The target is a protein containing an HMA (heavy-metal-associated) domain. The site spans one face of a helix, with both acidic and nonpolar side chains, and the strands and loops beside it. The binder is a nanobody, numbered sequentially along its chain and not by an antibody scheme. However plausible they look, all structures and binding effects here are computed, not measured.

Target sequence: MSLLSDNIIPGEHGKVFGTNADHETELKQIKNALLKLDGVTEVQINNTIFPKEFTVFTNKMISVEDIETTVIATGFHAIPKALI

Starting nanobody: DVQLVESGGGLVQPGGSLRLSCAASGFTSSIYWMSWFRQAPGKEREFIGAIRWSSGSTYYAVSEKGRFTISRDNSKNTLYLQMNSLRPEDTAVYYCAAIVLLLVGGREESYTYWGQGTLVTVSS

Predicted starting complex, target first:
């Protein structure tokens, strides 16, 4: 499916993900885990919407699957959104 | 909802093997990923690995040393964890989790379901 095969392209407005994590501590865990990935430069949390969202910015191409598995390791999931 | 029941835990001697099972029921056609975690006494929950349900592709934690193998039987909606060369530090409650995709208001949203866990004790 197209939303599961996408890549995050550097130099754009980032890639938005929805998450089933809800609490600030859970979102911080996700952000910290993603920032450890080589090439992730910034993760912006949107705490004002349900389900919660975050945007991943990179300086190199990173697969959506790498984002998904990184978030799964924290005990949650992130689903890519169509908007970039 | 998806319900997850782990089994196969027990007492095993160092160097031994166990195979854990996690049987899924409920909305099993919506399962997208399944995963194994463990939690040792006094420690934080630790990720072991995950499998993409449709393809069977596996991903293991960076710290995993190749003693554990994740597999599934799609016809039985069952996840497996094969554990070999067990050590006392592998003593923990082992949990399975499922990521389910559902349409909510026309949008795909993900939900995580957890089993109740199965205890593995590695002791001489």
């Amino acid at each position: 499916m197209s939303l599961l095969s996408d890549n995050i392209i550097p130099g754009e407005h980032g890639k938005v993900f929805g998450t089933n994590a809800d609490h600030e501590t859970e979102l911080k865990q996700i952000k910290n885990a993603l920032l450890k990935l080589d090439g992730v430069t910034e993760v912006q949390i949107n705490n004002t919407i349900f389900p919660k969202e975050f945007t991943v910015f990179t300086n190199k191409m990173i697969s959506v699957e790498d984002i998904e598995t990184t978030v799964i390791a924290t005990g949650f999931h992130a689903i890519p959104k169509a908007l970039i | 909802d998806v319900q997850l029941v782990e089994s196969g835990g027990g007492l095993v001697q160092p160097g031994g093997s166990l195979r854990l099972s996690c049987a899924a029921s409920g909305f099993t056609s919506s399962i997208y990923w399944m995963s194994w975690f463990r939690q040792a006494p006094g420690k934080e929950r630790e990720f072991i690995g995950a499998i993409r349900w449709s393809s069977g592709s596996t991903y293991y934690a960076v710290s995993e040393k190749g003693r554990f193998t994740i597999s599934r039987d799609n016809s039985k909606n069952t996840l497996y964890l094969q554990m070999n060369s067990l050590r006392p530090e592998d003593t923990a409650v082992y949990y399975c989790a499922a990521i389910v995709l559902l349409l909510v208001g026309g949008r795909e949203e993900s939900y995580t379901y957890w089993g109740q866990g199965t205890l593995v004790t590695v002791s001489s």

At the start, the binder's Trp33, Phe37, Phe47 and Tyr59 cover the target helix around Thr69, Ile72 and Ala73. Binder Tyr32 hydrogen-bonds to target Glu68, and binder Arg52 forms a salt bridge with target Glu65. In CDR3, Ser110 hydrogen-bonds to target His77. Each trial modifies the best design so far, called the reference, and is compared with it.

In the first trial, Glu108→Ile/Ser110→Arg in CDR3 makes predicted binding much weaker. In the reference, Glu108 only grazes target Ile79 and Lys81, while Ser110 rests against target His77. The variant cannot be placed with confidence, so its contacts are unknown. A long, charged arginine may not fit where serine did, but the two substitutions are not separated.

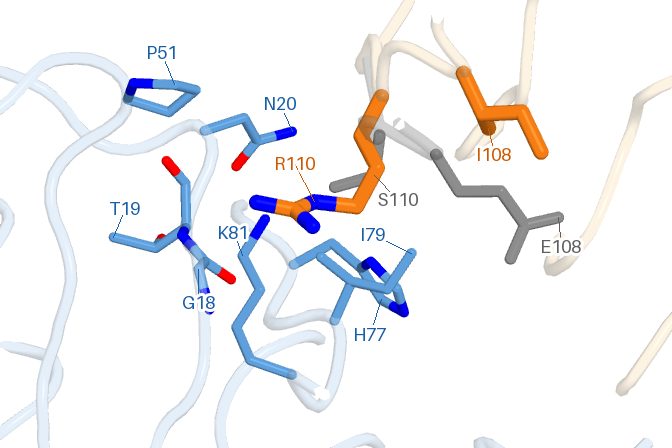
Glu108→Ile/Ser110→Arg laid onto the reference pose near target His77, Ile79 and Lys81, with old side chains gray, new ones orange and target residues blue. In every panel, a dashed line is a polar contact in that particular model; the discussion ignores those that don't recur across predictions.

Tyr111→Asn, also in CDR3, is predicted to improve binding. The tyrosine brushes target Asn20, and the smaller, polar asparagine brushes target His77 instead. Such marginal contacts do not explain the gain. This variant becomes the reference.

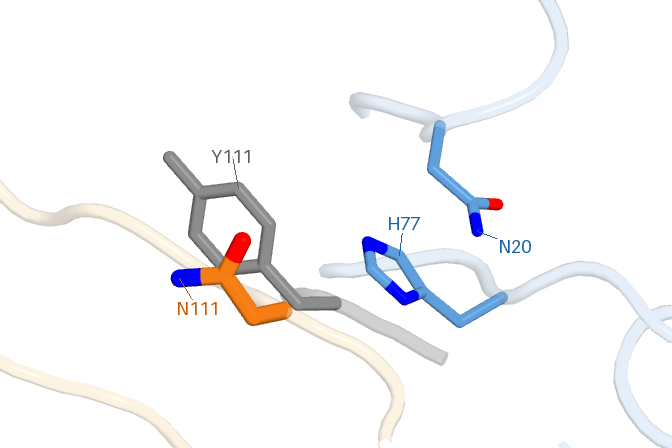
Tyr111→Asn with target Asn20 and His77.

With Arg52→Asp in CDR2, predicted affinity decreases sharply. In the current reference, Arg52 makes only light contact with target Glu65, and the variant has no reliable placement. Aspartate would bring a negative charge near that glutamate, so repulsion is a reasonable inference. Arg52 stays.

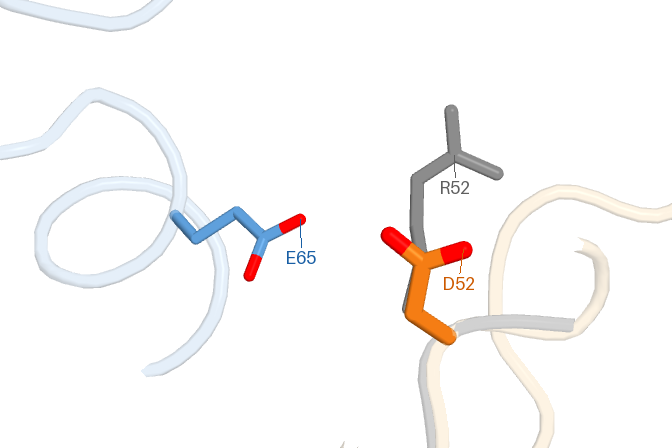
Arg52→Asp laid onto the reference pose beside target Glu65.

The pair Trp33→Tyr/Ile99→Thr underperforms in silico by a wide margin. In the reference, Trp33 of CDR1 lies along target Glu65, Glu68, Thr69 and Ile72, and Ile99 of CDR3 spans target Ile72 and His77. The variant docks differently: Tyr33 meets target Phe50 and Pro51, while Thr99 touches that proline and hydrogen-bonds to the Phe50 backbone. Both substitutions remove nonpolar surface, which may be needed to hold the binder on the helix.

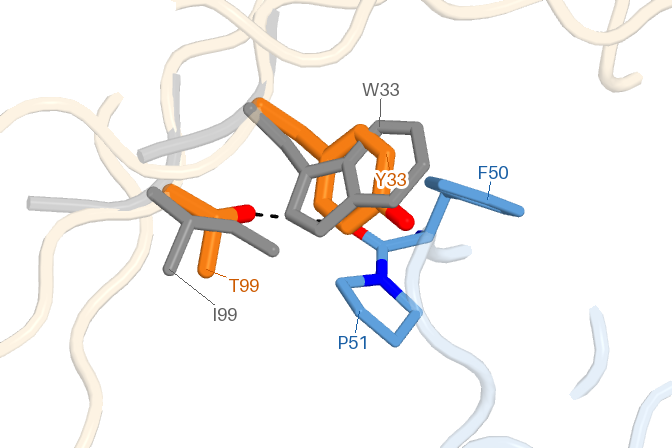
Trp33→Tyr/Ile99→Thr near target Phe50 and Pro51, with the old binder laid onto the new pose.

Predicted binding is stronger with Ser35→Ala/Ser57→Arg. Position 35 in CDR1 just reaches target Ile72 as either serine or alanine. Ser57 in CDR2 has no lasting contact, whereas the arginine skims target Glu65. A positive charge near the glutamate could help, as could a less polar neighbor for the isoleucine, and the trial cannot tell them apart. Both substitutions enter the reference.

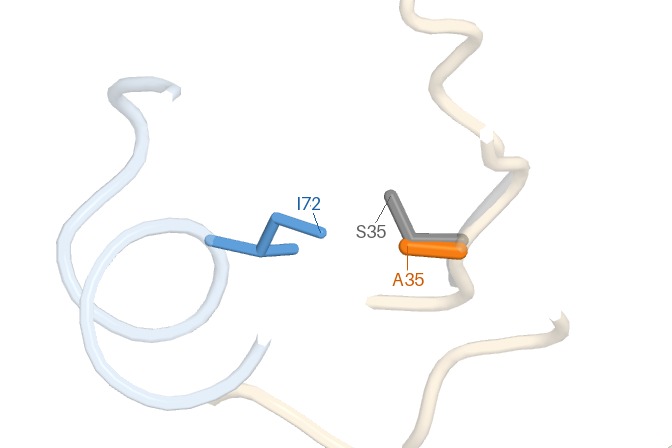
Ser35→Ala beside target Ile72.

Glu108→Phe leaves predicted affinity essentially unchanged. The glutamate hardly reaches target Ile79, while the phenylalanine lies against Leu83 and Ile84 at the end of the target chain. Binder Trp33 also gains a hydrogen bond to target Glu68. These chemically sensible additions bring no clear advantage, and the reference keeps Glu108.

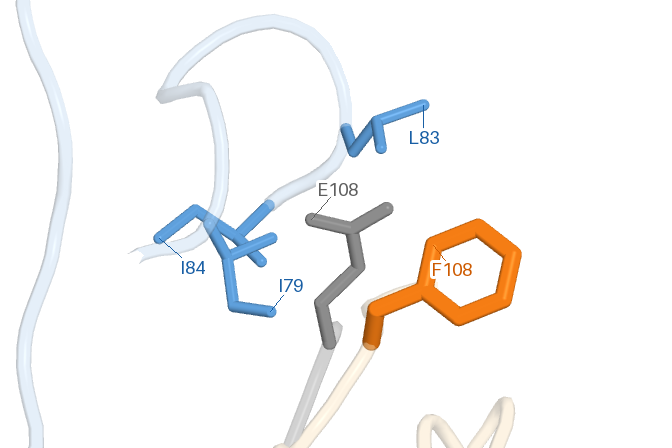
Glu108→Phe with target Ile79, Leu83 and Ile84.

Tyr32→Arg/Ser110→Ile is predicted to impair binding severely. Tyr32 in CDR1 hydrogen-bonds to target Glu68 and leans on it and on target Ile79. Arg32 keeps the Ile79 contact and forms a salt bridge with the glutamate. Binder Ile110 still touches target His77 and Ile79 but cannot make serine's hydrogen bond. The new salt bridge apparently does not make up for losing the aromatic ring, the serine hydroxyl or both.

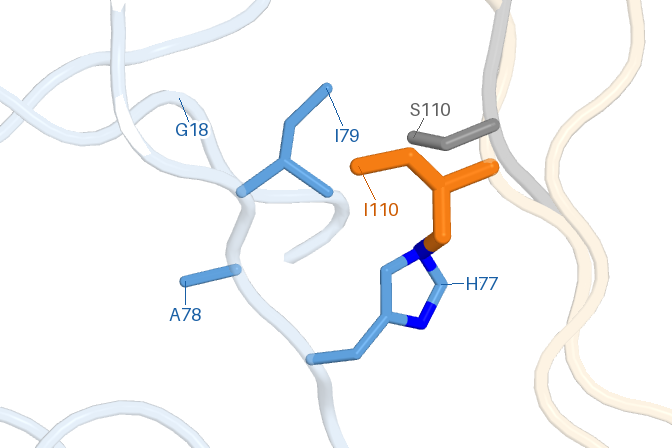
Ser110→Ile among target Gly18, His77, Ala78 and Ile79.

At the same positions, Tyr32→His/Ser110→Lys gives far weaker predicted binding. Their hydrogen bonds to target Glu68 and His77 disappear as the binder takes another pose. His32 now sits against target Ser5, and Lys110 contacts target Ala82 and bonds to its backbone. This suggests that at least one of the original residues helps set the binder's orientation.

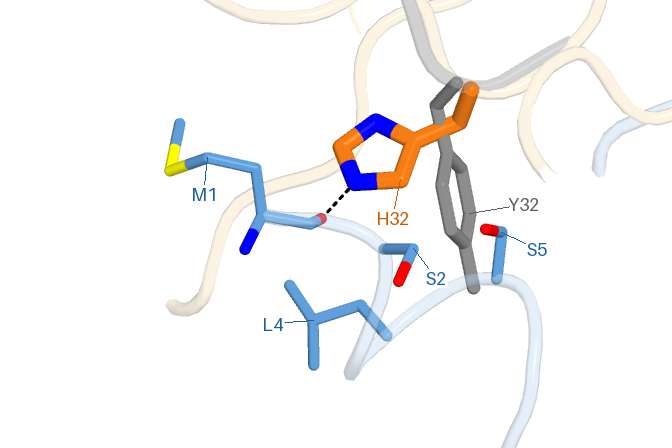
Tyr32→His near target Met1, Ser2, Leu4 and Ser5, with the old binder laid onto the new pose.

On its own, Trp33→Phe greatly decreases predicted affinity. The tryptophan covers the target helix from Glu65 to Ile72, but the phenylalanine ends up on target Phe50 and Pro51 in a shifted pose. Binder Phe37 loses target Ala73, and binder Phe47 loses target Ile72. An aromatic ring alone seems insufficient here, and the broader indole probably anchors the surrounding contacts.

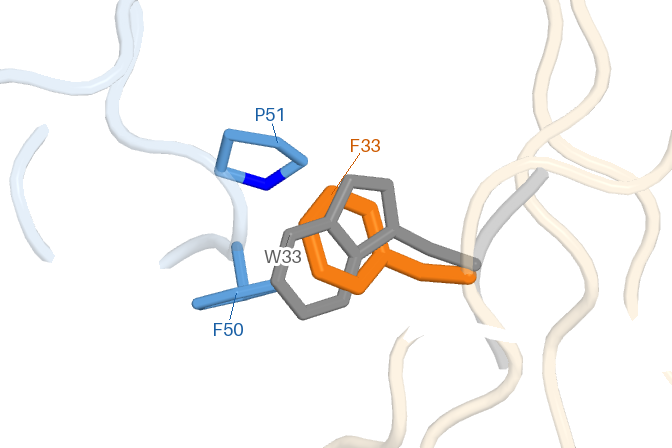
Trp33→Phe near target Phe50 and Pro51, with the old binder laid onto the new pose.

Glu108→Pro performs on a par with the reference in silico. Proline trades a faint contact with target Ile79 for packing against target Ile84, and binder Trp33 again gains a hydrogen bond to target Glu68. Position 108 appears to tolerate very different side chains. The substitution is not carried forward.

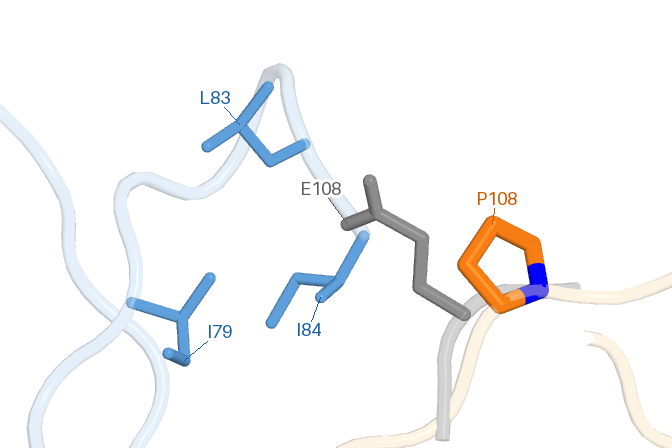
Glu108→Pro with target Ile79, Leu83 and Ile84.

For Trp33→Phe/Leu101→Ile, predicted binding is much weaker. The reference has Trp33 on the target helix and Leu101 of CDR3 on target Ile79, while the variant yields no trustworthy pose. Since Phe33 alone already carries a large penalty, it could account for this result, and little can be concluded about Ile101.

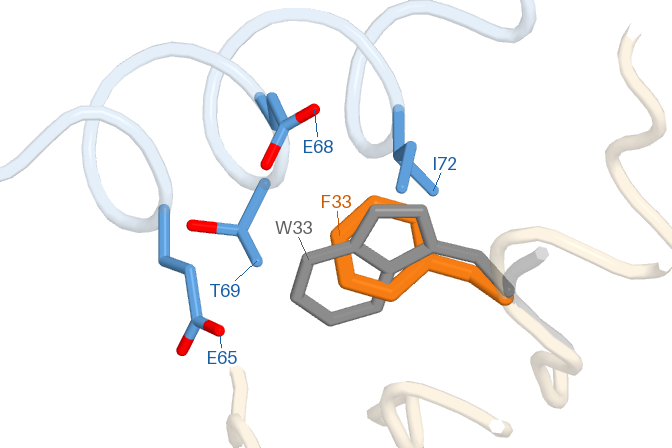
Trp33→Phe laid onto the reference pose against target Glu65, Glu68, Thr69 and Ile72.

Tyr32→Asn/Ser110→Thr strongly underperforms in silico. The original residues hydrogen-bond to target Glu68 and His77, respectively, and both touch target Ile79. Their replacements can also form hydrogen bonds, yet no dependable complex emerges. Asparagine may lack tyrosine's reach, or threonine's extra methyl may misalign the hydroxyl.

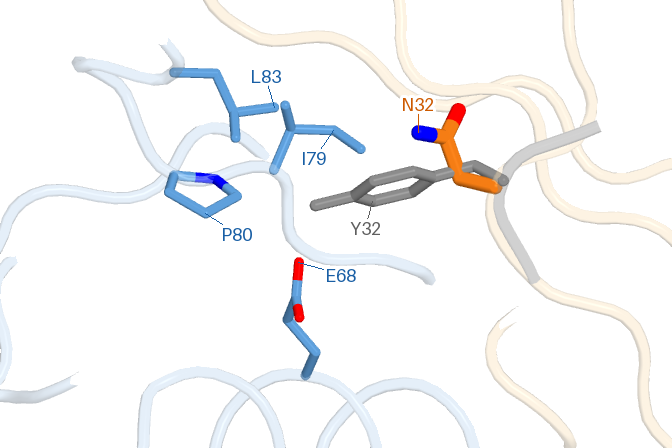
Tyr32→Asn laid onto the reference pose near target Glu68, Ile79, Pro80 and Leu83.

Predicted affinity decreases steeply with Arg52→Tyr/Ser110→Phe. The pair removes a positive charge near target Glu65 and the hydroxyl that bonds to target His77, putting a bulky ring in each place. Either change could be responsible, and the variant's placement is too uncertain for contacts to decide the matter.

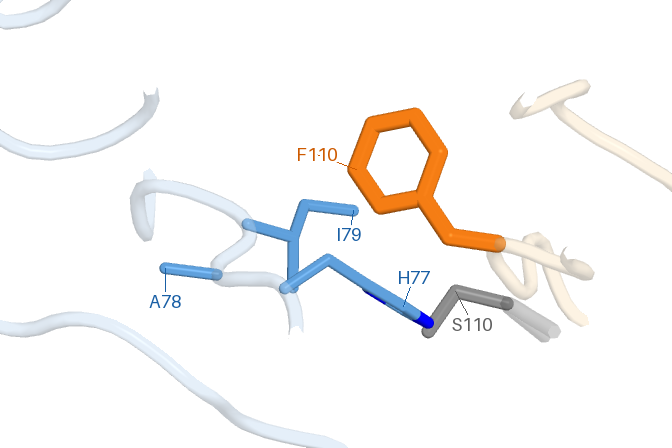
Ser110→Phe with target His77, Ala78 and Ile79.

Leu101→Lys is predicted to impair binding. Both side chains lie against target Ile79, but binder Phe47 loses its contact with target Ile72. Lysine's hydrocarbon stem can partly stand in for leucine, though its charged tip probably suits this nonpolar patch less well. Leu101 stays.

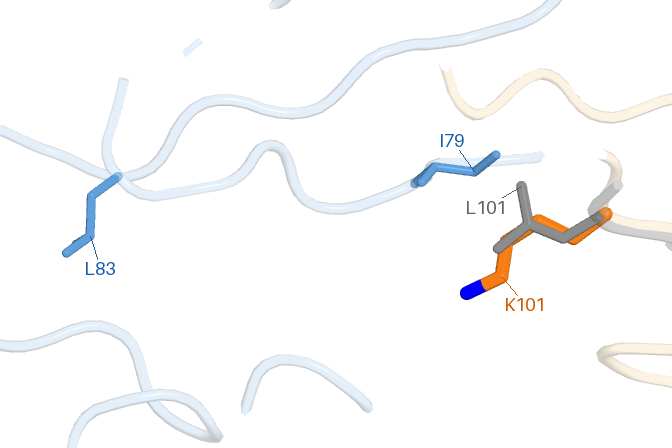
Leu101→Lys beside target Ile79 and Leu83.

The pair Glu108→Phe/Ser110→His outperforms the reference in silico. Binder His110 keeps serine's hydrogen bond to target His77 and its packing with His77 and Ile79, and also reaches target Gly18, Thr19, Pro51 and Ile84. Binder Phe108 rests on Ile84 too, replacing the glutamate's glancing contact with Ile79. Elsewhere, binder Trp33 gains a hydrogen bond to target Glu68, while binder Phe37 loses target Ala73.

Because Phe108 alone is neutral in this same background, the gain probably comes from His110, by itself or together with Phe108. Its compact imidazole ring seems to fill more of the site while still offering a hydrogen bond. Both substitutions are carried forward.

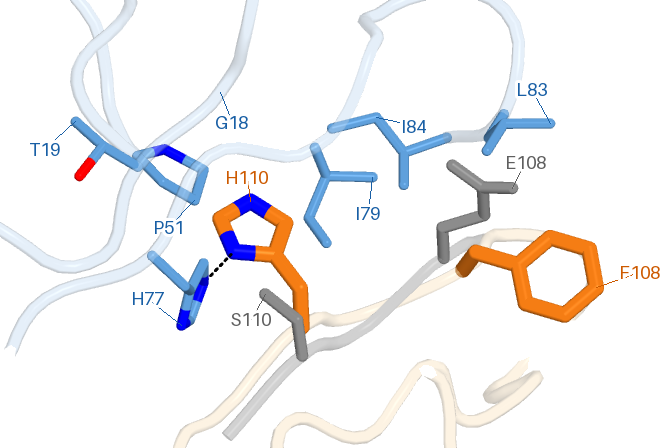
Glu108→Phe/Ser110→His among target Gly18, Thr19, Pro51, His77, Ile79 and Ile84.

With His110→Tyr/Thr112→Tyr in CDR3, predicted binding is far weaker. Both original residues hydrogen-bond to target His77, and neither tyrosine does. In a different pose, Tyr110 lies among target Phe17, Gly18, Pro51 and Ile79 to Lys81, with hydrogen bonds to target Glu53 and the target backbone. Tyr112 touches target Lys81 and bonds to the backbone of target Phe50. The larger rings may not fit around His77, and extensive contacts in another pose do not compensate.

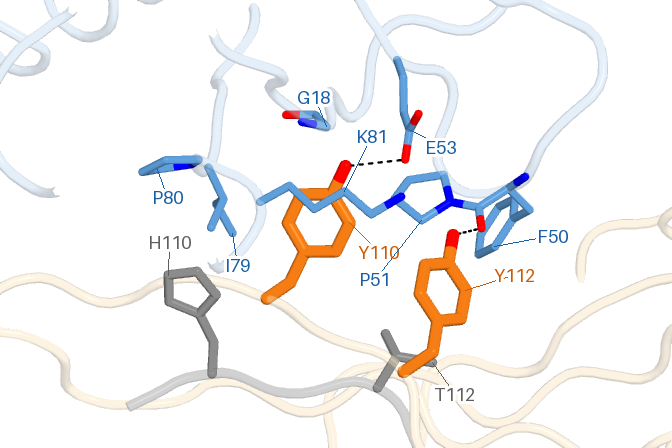
His110→Tyr/Thr112→Tyr near target Gly18, Phe50, Pro51, Glu53 and Lys81, with the old binder laid onto the new pose.

Ala35→Val/Leu101→Trp decreases predicted affinity. Valine sits more firmly against target Ile72 than alanine does, and tryptophan keeps leucine's contact with target Ile79. Binder Tyr32 and Phe108 pick up target Pro80 and Ile79, respectively, but binder Phe37 loses target Ile72 and binder His110 loses target Ile84. Extra bulk at either position may be displacing well-placed neighbors.

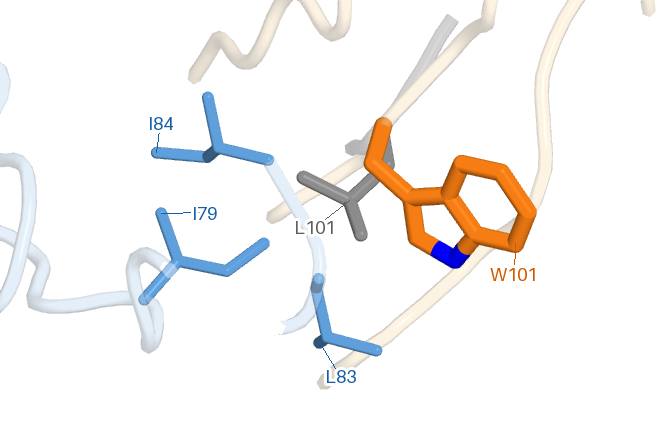
Leu101→Trp with target Ile79, Leu83 and Ile84.

In CDR2, Ala50→Phe is predicted to impair binding greatly. The alanine contacts target Ile72, and the phenylalanine extends to target Thr69 as well. Binder Arg52 gains a salt bridge with target Glu68, but binder Trp33 loses its hydrogen bond to that residue and its packing with target Glu65 and Thr69. The new ring probably competes with the tryptophan for the same stretch of helix.

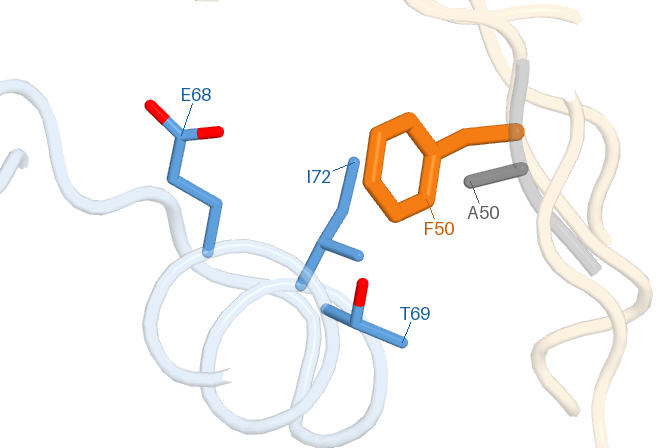
Ala50→Phe against target Glu68, Thr69 and Ile72.

The best design overall carries Ser35→Ala/Ser57→Arg/Glu108→Phe/Ser110→His/Tyr111→Asn. Its predicted binding is much stronger than that of the starting nanobody, and its interface is modelled with confidence.

Final nanobody: DVQLVESGGGLVQPGGSLRLSCAASGFTSSIYWMAWFRQAPGKEREFIGAIRWSSGRTYYAVSEKGRFTISRDNSKNTLYLQMNSLRPEDTAVYYCAAIVLLLVGGRFEHNTYWGQGTLVTVSS

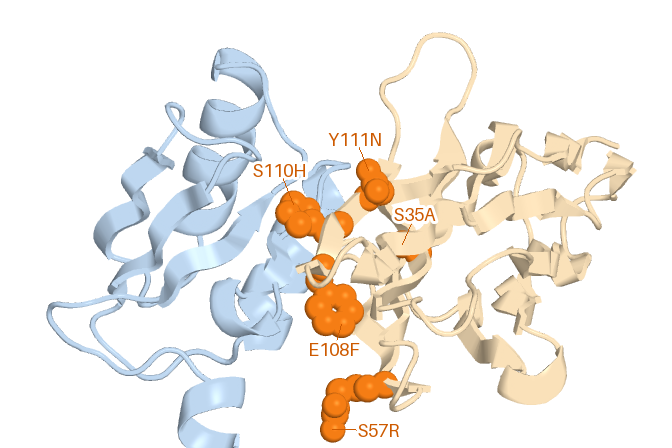
The whole final complex, with the target pale blue, the binder pale orange and side chains that differ from the start as orange spheres.

Against the target helix, the predictions favor a broad aromatic side chain with room around it: binder Trp33, with small alanines at 35 and 50. Binder Phe37, Phe47 and Ile99 complete the nonpolar cover over target Ile72. The helix's acidic residues pair with hydrogen-bond donors and positive charge. In the final model, binder Tyr32 and Trp33 bond to target Glu68, while target Glu65 takes a salt bridge from binder Arg57 and a hydrogen bond from binder Tyr59.

Beside the helix, the predictions favor histidine at binder position 110, which packs widely and, like binder Thr112, hydrogen-bonds to target His77. Leucine at binder position 101 suits target Ile79. Binder position 108 is permissive, and asparagine is preferred to tyrosine at 111 for no evident structural reason.

The predictions argue against shrinking the binder's Trp33, crowding it from position 50, or placing aspartate at 52 or lysine at 101. Replacements of Tyr32, and residues other than serine or histidine at 110, also warrant caution, although these appear only in paired substitutions. Throughout, new contacts count for little when they come at the expense of the hold on the target's helix or its His77.